The site on acylphosphatase considered here posed a problem of mixed chemistry. Its helix placed leucine, methionine and alanine among several arginines and a glutamate, and the neighbouring strand added further charges, so a binder had to cover nonpolar surface while accommodating charges of both signs. Structures and outcomes alike were computed, with the effects on binding estimated from modelled interfaces and never measured.

Target sequence: MTTWRWVVEGRVQGVGFRYFTTHAARSLGLRGWVRNRADGTVEIEVTGDASAVARLRLRVEMGPPGAHVSRIEEEALNRQPLDPLTGQPVGEGFGTIR

Starting antibody Fv: VH: QVQLQQPGAELVKPGASVKLSCKASGYIFDDYVIHWVKQRPGRGLEWIGRIIVEFGATKYNEKFKSKATLTVDKPSSTAYMQLSSLTSEDSAVYYCARLNIETLFSIDYWGQGTTVTVSS VL: QAVVTQESALTTSPGETVTLTCRSSTGAIKTSNRVNWVQEKPDHLFTGLIGGYGNRVPGVPARFSGSLIGNKAALTITGAQTEDEAIYFCALYYVNRTVFGGGTKLTVL

In silico complex, binder last:
Amino acid sequence: MTTWRWVVEGRVQGVGFRYFTTHAARSLGLRGWVRNRADGTVEIEVTGDASAVARLRLRVEMGPPGAHVSRIEEEALNRQPLDPLTGQPVGEGFGTIR
Amino acid sequence: QVQLQQPGAELVKPGASVKLSCKASGYIFDDYVIHWVKQRPGRGLEWIGRIIVEFGATKYNEKFKSKATLTVDKPSSTAYMQLSSLTSEDSAVYYCARLNIETLFSIDYWGQGTTVTVSS
Amino acid sequence: QAVVTQESALTTSPGETVTLTCRSSTGAIKTSNRVNWVQEKPDHLFTGLIGGYGNRVPGVPARFSGSLIGNKAALTITGAQTEDEAIYFCALYYVNRTVFGGGTKLTVL
Repeated sequence: MTTWRWVVEGRVQGVGFRYFTTHAARSLGLRGWVRNRADGTVEIEVTGDASAVARLRLRVEMGPPGAHVSRIEEEALNRQPLDPLTGQPVGEGFGTIR
Repeated sequence: QVQLQQPGAELVKPGASVKLSCKASGYIFDDYVIHWVKQRPGRGLEWIGRIIVEFGATKYNEKFKSKATLTVDKPSSTAYMQLSSLTSEDSAVYYCARLNIETLFSIDYWGQGTTVTVSS
Repeated sequence: QAVVTQESALTTSPGETVTLTCRSSTGAIKTSNRVNWVQEKPDHLFTGLIGGYGNRVPGVPARFSGSLIGNKAALTITGAQTEDEAIYFCALYYVNRTVFGGGTKLTVL
């Protein structure tokens, strides 16, 4: 099990990035969330099997059609994903949040 | 028994094109990334580009964008790099290498390289 | 354009500990650069040693270890052996490209 926070920079909002990420993460059996940030970035917290997390990372780097990923900031977390609004651990599954 | 098989040598004329092959075996080809690397004596290693096999998604070193084209043929587990408009500067050894995501992004297995010689 | 710099040559003796370093022109090397270490032995025999998070590639002897020290990446060979005589490259990941260092020739006498 590994947990990561990614901040995706580029032309990444308004291009279906959150839907793309949610779909990919669910197909890989991962828990976590994705959201748009006010600064134009897409933020992801994800936990799961190390190889599944690495596969999601490759899909995020590619992005959906219409996206252009210029940079991804990465941070390994010593905690499970936390809901940024409540500060509480997220439930099962992977979802888009505000 | 991961292997990346490359032809040993290609002799080509200036201005021509060559398509270099890299046949993978011993693993599930579609799950990995293939890097291509150029080596000239005294010049070290130059990264040419990579292809995410599952999606055919490429990125290139800007220096090689108009020189190299990366493709894959999934049914044969073979990656290709085409080099166009060859000059003497393209004479080098060219390697394919696997990026293994399951060992956390390790460039673990390399082909033996194809020596391309451009001569008139 | 990032430039990745390594010592051009180092000499050690069997049993000694030797450290090879790798530096980026863009600043401190971070975990996000996924530093890899690769060994070239004679006749263009390349093998991966250390993966992007300091993990040893399966089958690589335990005397090889990778780390981040200060602003640099380091490959440490603890108890060098004569068969470790080779050229060692680091590779740094940037989202749009991978950049290799110039290589360090290690001589074991």

Numbering was sequential along each chain, and binder residues are marked heavy or light. In the starting model, the heavy loops covered the target helix around R55, L58 and M62, while the light loops reached target E61, W4 and the strand from S70 to E74. Each trial was made from, and compared with, the best design so far.

In the first trial, heavy V33Y with light Y93F was predicted to bind far worse. Heavy V33 in CDR-H1 had rested against target L58, and light Y93 in CDR-L3 had hydrogen-bonded to target E61. The variant could not be placed on the target with confidence. Crowding by the larger ring or loss of the hydroxyl could have been responsible, and the starting design was retained.

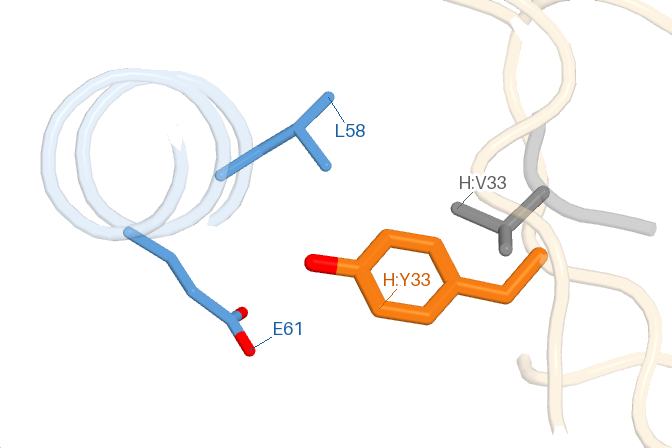
Heavy V33Y is shown near target L58 and E61, with the old side chain gray, the new one orange and target residues blue. Only one of the repeated predictions is pictured each time, with dashes for its possible hydrogen bonds; the text counts only contacts that most of the models share.

Light K30T, in CDR-L1, ranked higher and was carried forward. Neither lysine nor threonine touched the target consistently, but light S32 gained a hydrogen bond to the backbone of target E74, and light Y93 and V95 gained packing against target E61 and V69, respectively. Removing a positive charge near an arginine-rich surface may have helped the light chain settle.

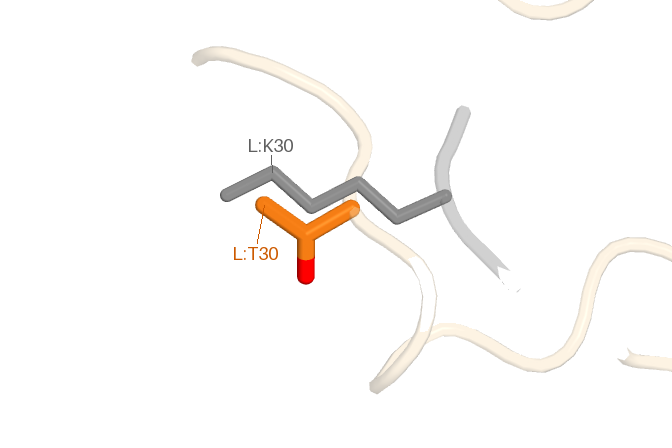
Light K30T is shown with no target residue close enough to be drawn.

Light R34Y was far inferior by the score and was discarded. This CDR-L1 arginine had formed a salt bridge with target E74, although it lay near the like charge of target R57. Tyrosine packed against E74 and hydrogen-bonded to it. The ion pair therefore seemed worth more than relief from the repulsion.

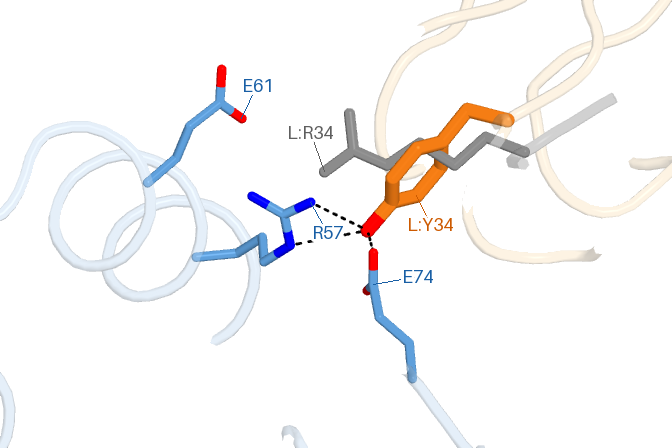
Light R34Y is shown with target R57, E61 and E74.

The combination of heavy I34M and light Y53G was predicted to diminish binding and was dropped. Heavy position 34 made no lasting contact in either form. Light Y53 in CDR-L2 had packed against target W4 and E74 and hydrogen-bonded to the latter, all of which glycine gave up. That loss was a plausible cause, though it was not tested alone.

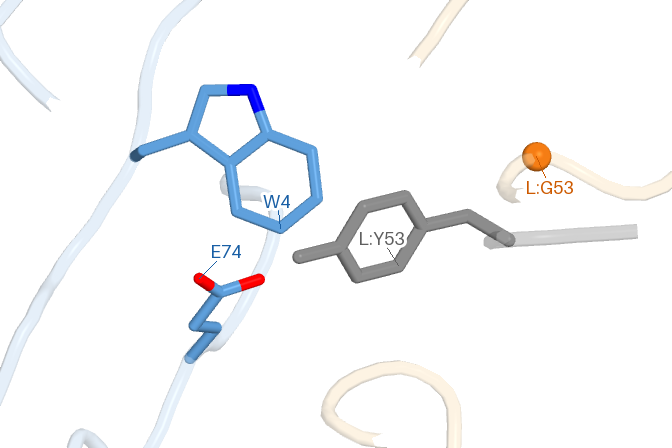
Light Y53G is shown with target W4 and E74.

Heavy F105L, in CDR-H3, ranked lower and was not kept. Phenylalanine had lain across target A54, R57 and L58, whereas leucine held no stable contact, and light Y53 also lost its packing on target W4 and its hydrogen bond to E74. Hydrophobicity alone appeared insufficient without the reach of a ring.

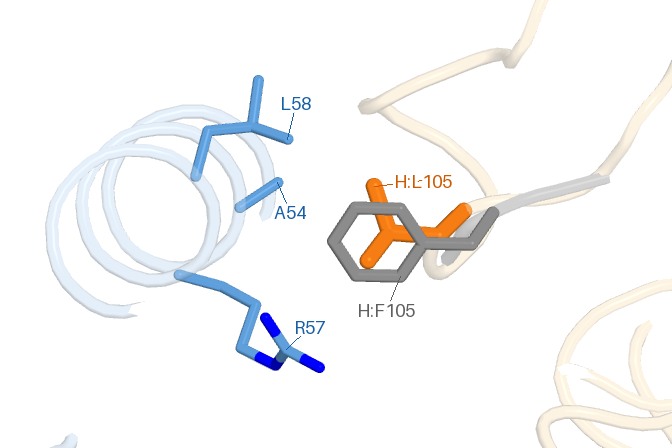
Heavy F105L is shown with target A54, R57 and L58.

Heavy E102Y with heavy T103L, both in CDR-H3, was predicted to bind better and became the best design so far. The glutamate had hydrogen-bonded to target S51, while tyrosine packed against S51 and R55 and hydrogen-bonded to R55. An aromatic face can lie along an arginine side chain, which may have suited this spot. Heavy position 103 stayed out of regular contact, but its contribution could not be excluded. Elsewhere, heavy E54 gained a salt bridge with target R55, while heavy D31 and light Y53 lost contacts.

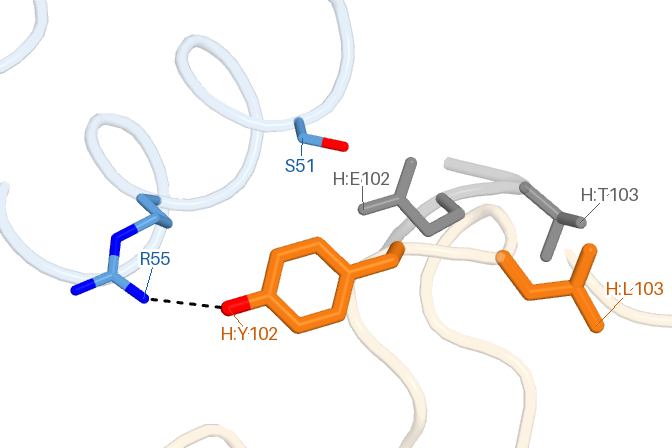
Heavy E102Y and T103L are shown with target S51 and R55.

Heavy F105M with light R34Q was far inferior by the score and was set aside. The pair removed both the ring that packed on target R57 and the charge that paired with target E74. No reliable binding orientation emerged, so the new contacts could not be assessed.

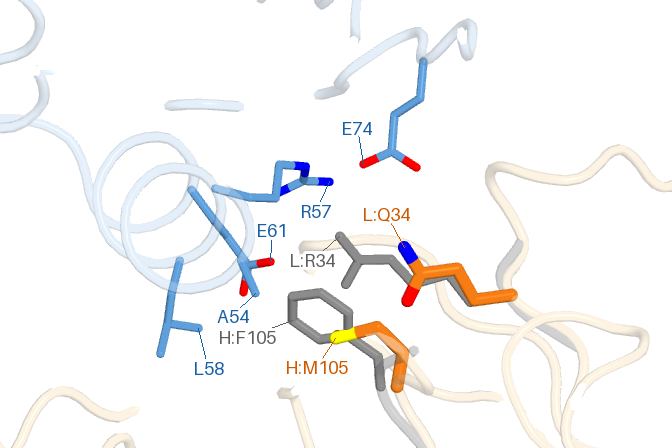
Light R34Q and heavy F105M are laid onto the earlier design's pose, near target A54, R57, L58, E61 and E74.

Restoring two original residues through heavy L103T and light T30K was predicted to diminish binding greatly, and neither was kept. Heavy position 103 again had no persistent contact, but the lysine now lay near target R71, consistent with charge repulsion. Heavy Y102 lost its packing on target R55, and light S32 and Y93 lost hydrogen bonds to the target's E74 backbone and R57, respectively. Light Y53 recovered contacts, evidently without compensating.

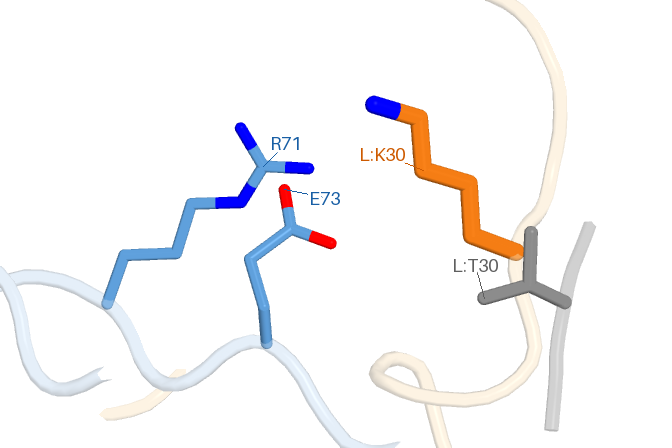
Light T30K is shown with target R71 and E73.

Heavy Y102N was predicted to bind worse, so tyrosine stayed. Asparagine hydrogen-bonded to target S51 but lacked the packing on S51 and R55 and the hydrogen bond to R55. A small polar group seemed a poor substitute for the ring.

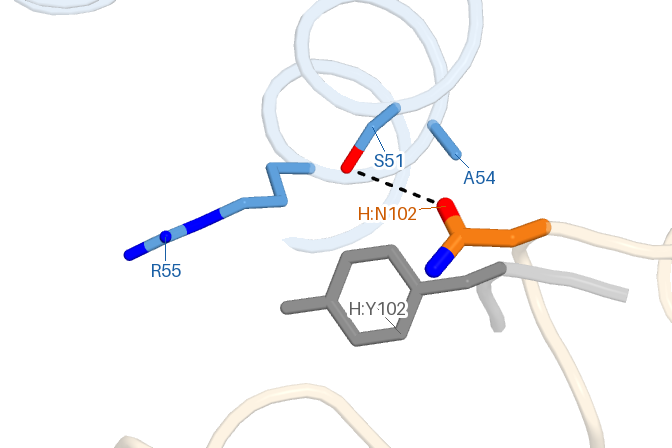
Heavy Y102N is shown with target S51, A54 and R55.

Heavy Y102D together with light V95Y ranked far lower and was rejected. Aspartate contacted target S51 and formed a salt bridge with R55, but heavy E54 lost its own bridge to that arginine. In CDR-L3, light V95 had fitted along target V69, S70, R71 and I72, whereas tyrosine retained only S70 and R71, and light Y93 lost its hold on target E61. The bulkier residue may have disturbed the fit at the strand, although the two effects were not separated.

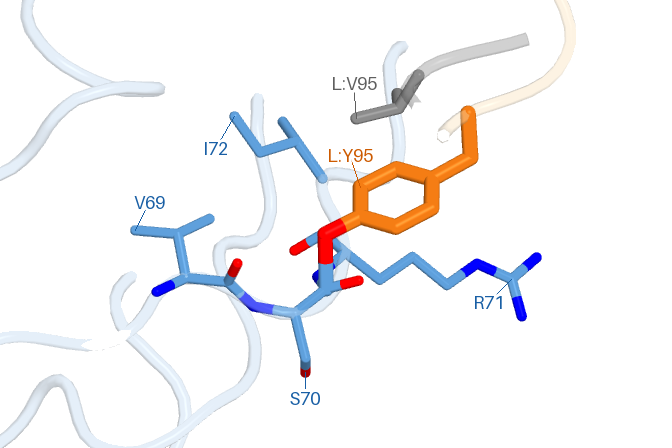
Light V95Y is shown with target V69, S70, R71 and I72, with the old binder laid onto the new pose.

The double replacement heavy F55L and heavy F105L was predicted to bind far worse and was discarded. Heavy F55 in CDR-H2 had covered target R59 and M62, while leucine reached only M62. Heavy L105 again failed to maintain contact with target R57. In both places, leucine apparently could not cover an arginine as the ring had.

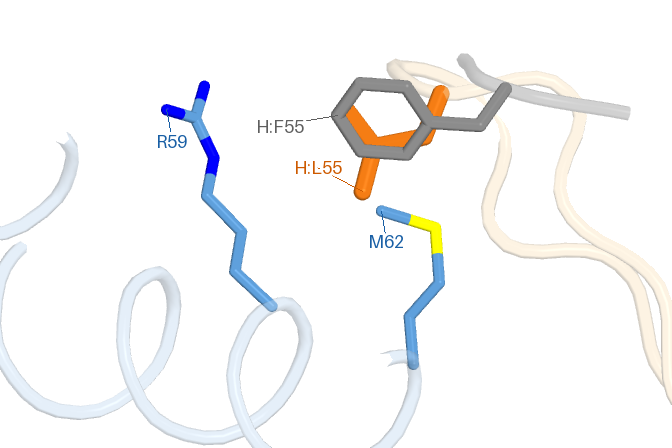
Heavy F55L is shown with target R59 and M62.

Heavy I28T with heavy L104S was superior by the score and was adopted. These CDR-H1 and CDR-H3 positions had no sustained contact with the target before or after the change. Both replacements exchanged a hydrophobic side chain for a small polar one, but the contacts did not explain the gain.

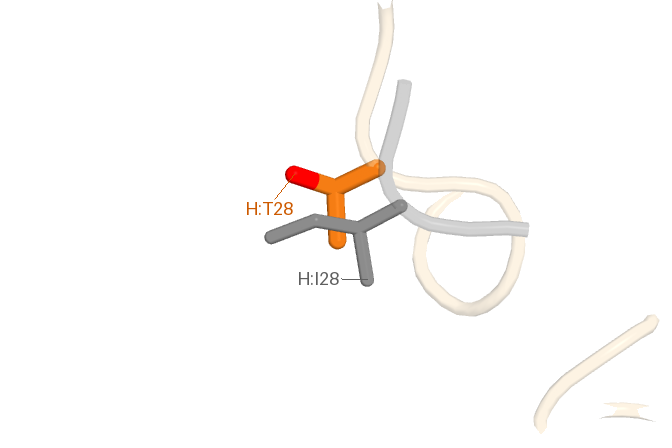
Heavy I28T is shown with no target residue near enough to be drawn.

Light S32T ranked about level, and serine was retained. This CDR-L1 position traded a hydrogen bond to the backbone of target E74 for packing on target E73. Heavy Y102 gained contact with target A54, while heavy R50 lost its salt bridge to target E61 and light Y93 its hydrogen bond to R57. The gains and losses may have offset one another.

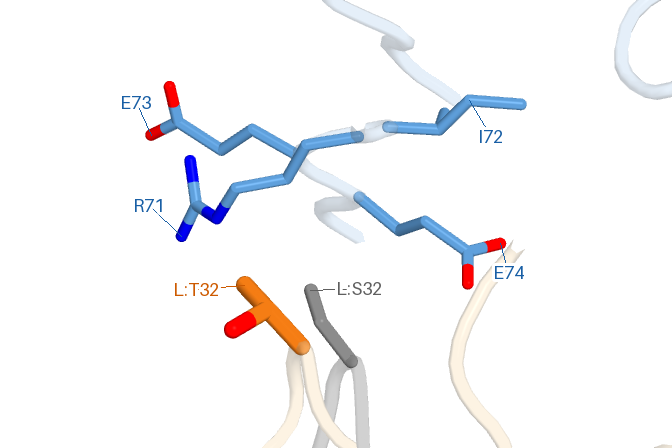
Light S32T is shown with target R71, I72, E73 and E74.

Heavy F105W with light N96T was predicted to boost binding and became the best design so far. By this stage, heavy F105 only grazed target A54 and R57, and the larger indole packed against both. Light position 96 in CDR-L3 exchanged a hydrogen bond to the backbone of target V69 for packing on S70. Light S32 likewise switched from hydrogen bonding to packing at target E74, and the heavy R50 bridge to target E61 and the light Y93 bond to R57 were lost. Added packing may have outweighed these polar losses, though neither replacement could be credited alone.

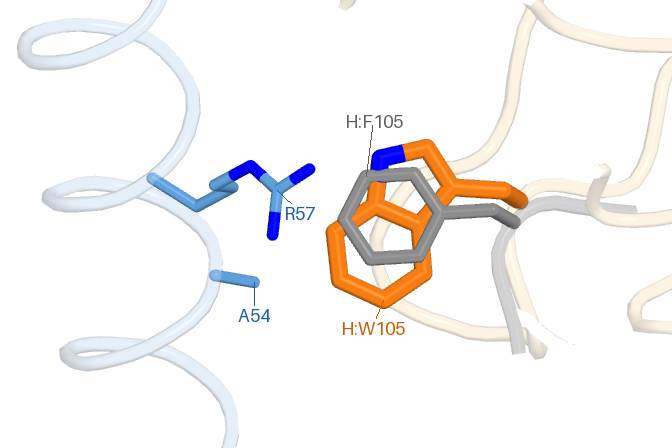
Heavy F105W is shown with target A54 and R57.

Heavy I101N with light V95D was far inferior by the score and was dropped. Heavy I101 in CDR-H3 had spanned target A54, R55 and L58, but asparagine kept only L58. Aspartate scarcely met target S70 and R71, despite the latter's opposite charge, and heavy Y102 and W105 also lost packing. Polar groups appeared ill suited to replace this nonpolar coverage.

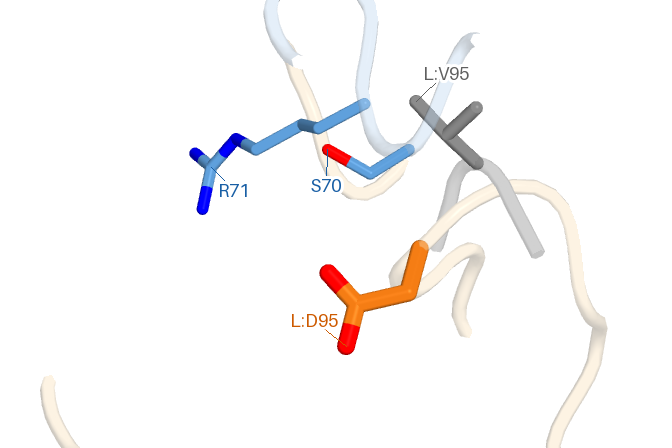
Light V95D is shown with target S70 and R71, with the old binder laid onto the new pose.

Heavy Y102F left predicted binding essentially unchanged and was not adopted. Phenylalanine kept the packing on target S51 and R55 and added A54. Heavy K59 gained a hydrogen bond to the backbone of target V69, while heavy E54 and I101 lost contacts with target R55. Together with the asparagine result, this suggested that the ring mattered more than its hydroxyl.

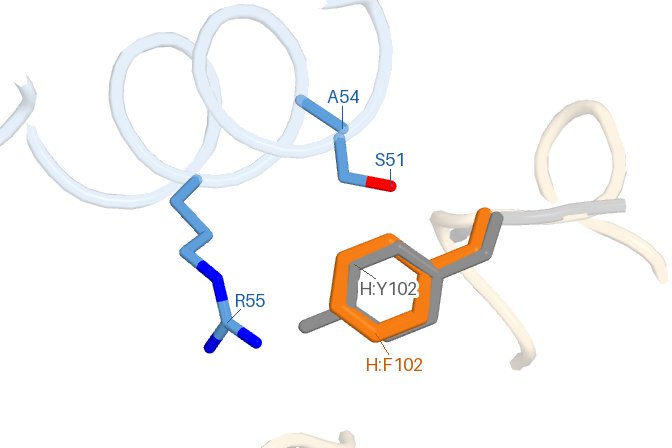
Heavy Y102F is shown with target S51, A54 and R55.

Heavy V33I with heavy F55D ranked far lower and was rejected. Isoleucine still packed on target L58, but aspartate abandoned target R59 and M62. Heavy E54 also lost its salt bridge to R59, heavy A57 its contact with M62, and heavy I101 its contact with L58. Placing a charge where a ring had covered methionine was the likelier cause, although it was not isolated.

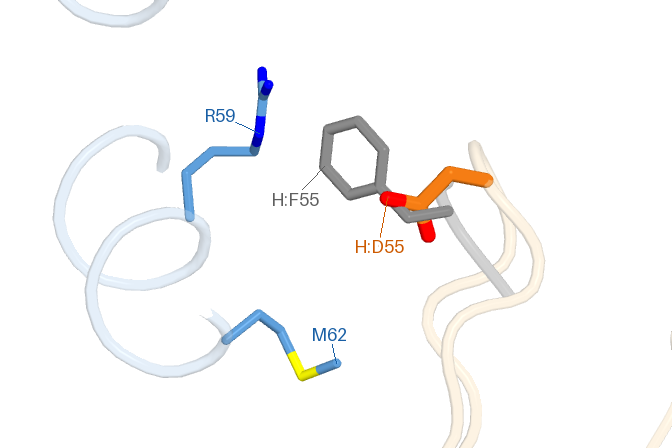
Heavy F55D is shown with target R59 and M62.

Heavy E54Q with heavy W105Y was predicted to bind far worse and was not kept. Heavy E54 in CDR-H2 had formed salt bridges with target R55 and R59, which neutral glutamine only brushed. Tyrosine left target A54 and made marginal contact with R57. Loss of the charge, of the larger ring, or of both could have accounted for the result.

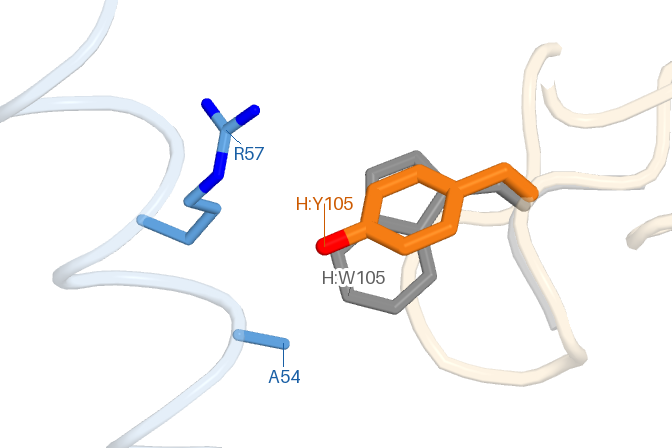
Heavy W105Y is shown with target A54 and R57.

The best design overall came from the fourteenth trial and carried heavy I28T, E102Y, T103L, L104S and F105W, with light K30T and N96T. It was predicted to bind far better than the starting design, and its interface was modelled with confidence.

Final design: VH: QVQLQQPGAELVKPGASVKLSCKASGYTFDDYVIHWVKQRPGRGLEWIGRIIVEFGATKYNEKFKSKATLTVDKPSSTAYMQLSSLTSEDSAVYYCARLNIYLSWSIDYWGQGTTVTVSS VL: QAVVTQESALTTSPGETVTLTCRSSTGAITTSNRVNWVQEKPDHLFTGLIGGYGNRVPGVPARFSGSLIGNKAALTITGAQTEDEAIYFCALYYVTRTVFGGGTKLTVL

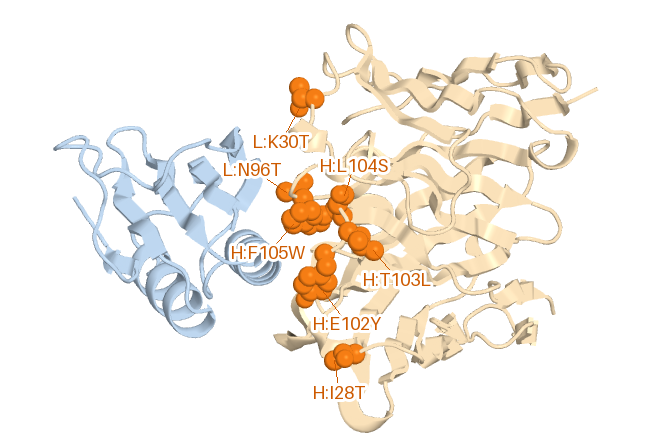
The final complex is shown with the target pale blue, the binder pale orange and the side chains that differ from the start as orange spheres.

Overall, the predictions favored aromatic coverage of the target helix, with tyrosine or phenylalanine at heavy 102 over S51 and R55, tryptophan at heavy 105 over A54 and R57, and phenylalanine at heavy 55 over R59 and M62. The favored designs kept aliphatic heavy V33 and I101 against target L58, and compact light V95 along the strand from V69 to I72. Charges served where they had partners, with heavy E54 bridging target R55 and R59, and light R34 pairing with target E74 or, in the final model, E61, to which light Y93 also hydrogen-bonded.

The predictions disfavored leucine or small polar residues in place of the rings, tyrosine at light 34, and lysine at light 30 near target R71. With less certainty, because they were tested only in pairs, they also argued against polar residues at heavy 101, bulk or charge at light 95, bulk at heavy 33 and removal of the charge at heavy 54.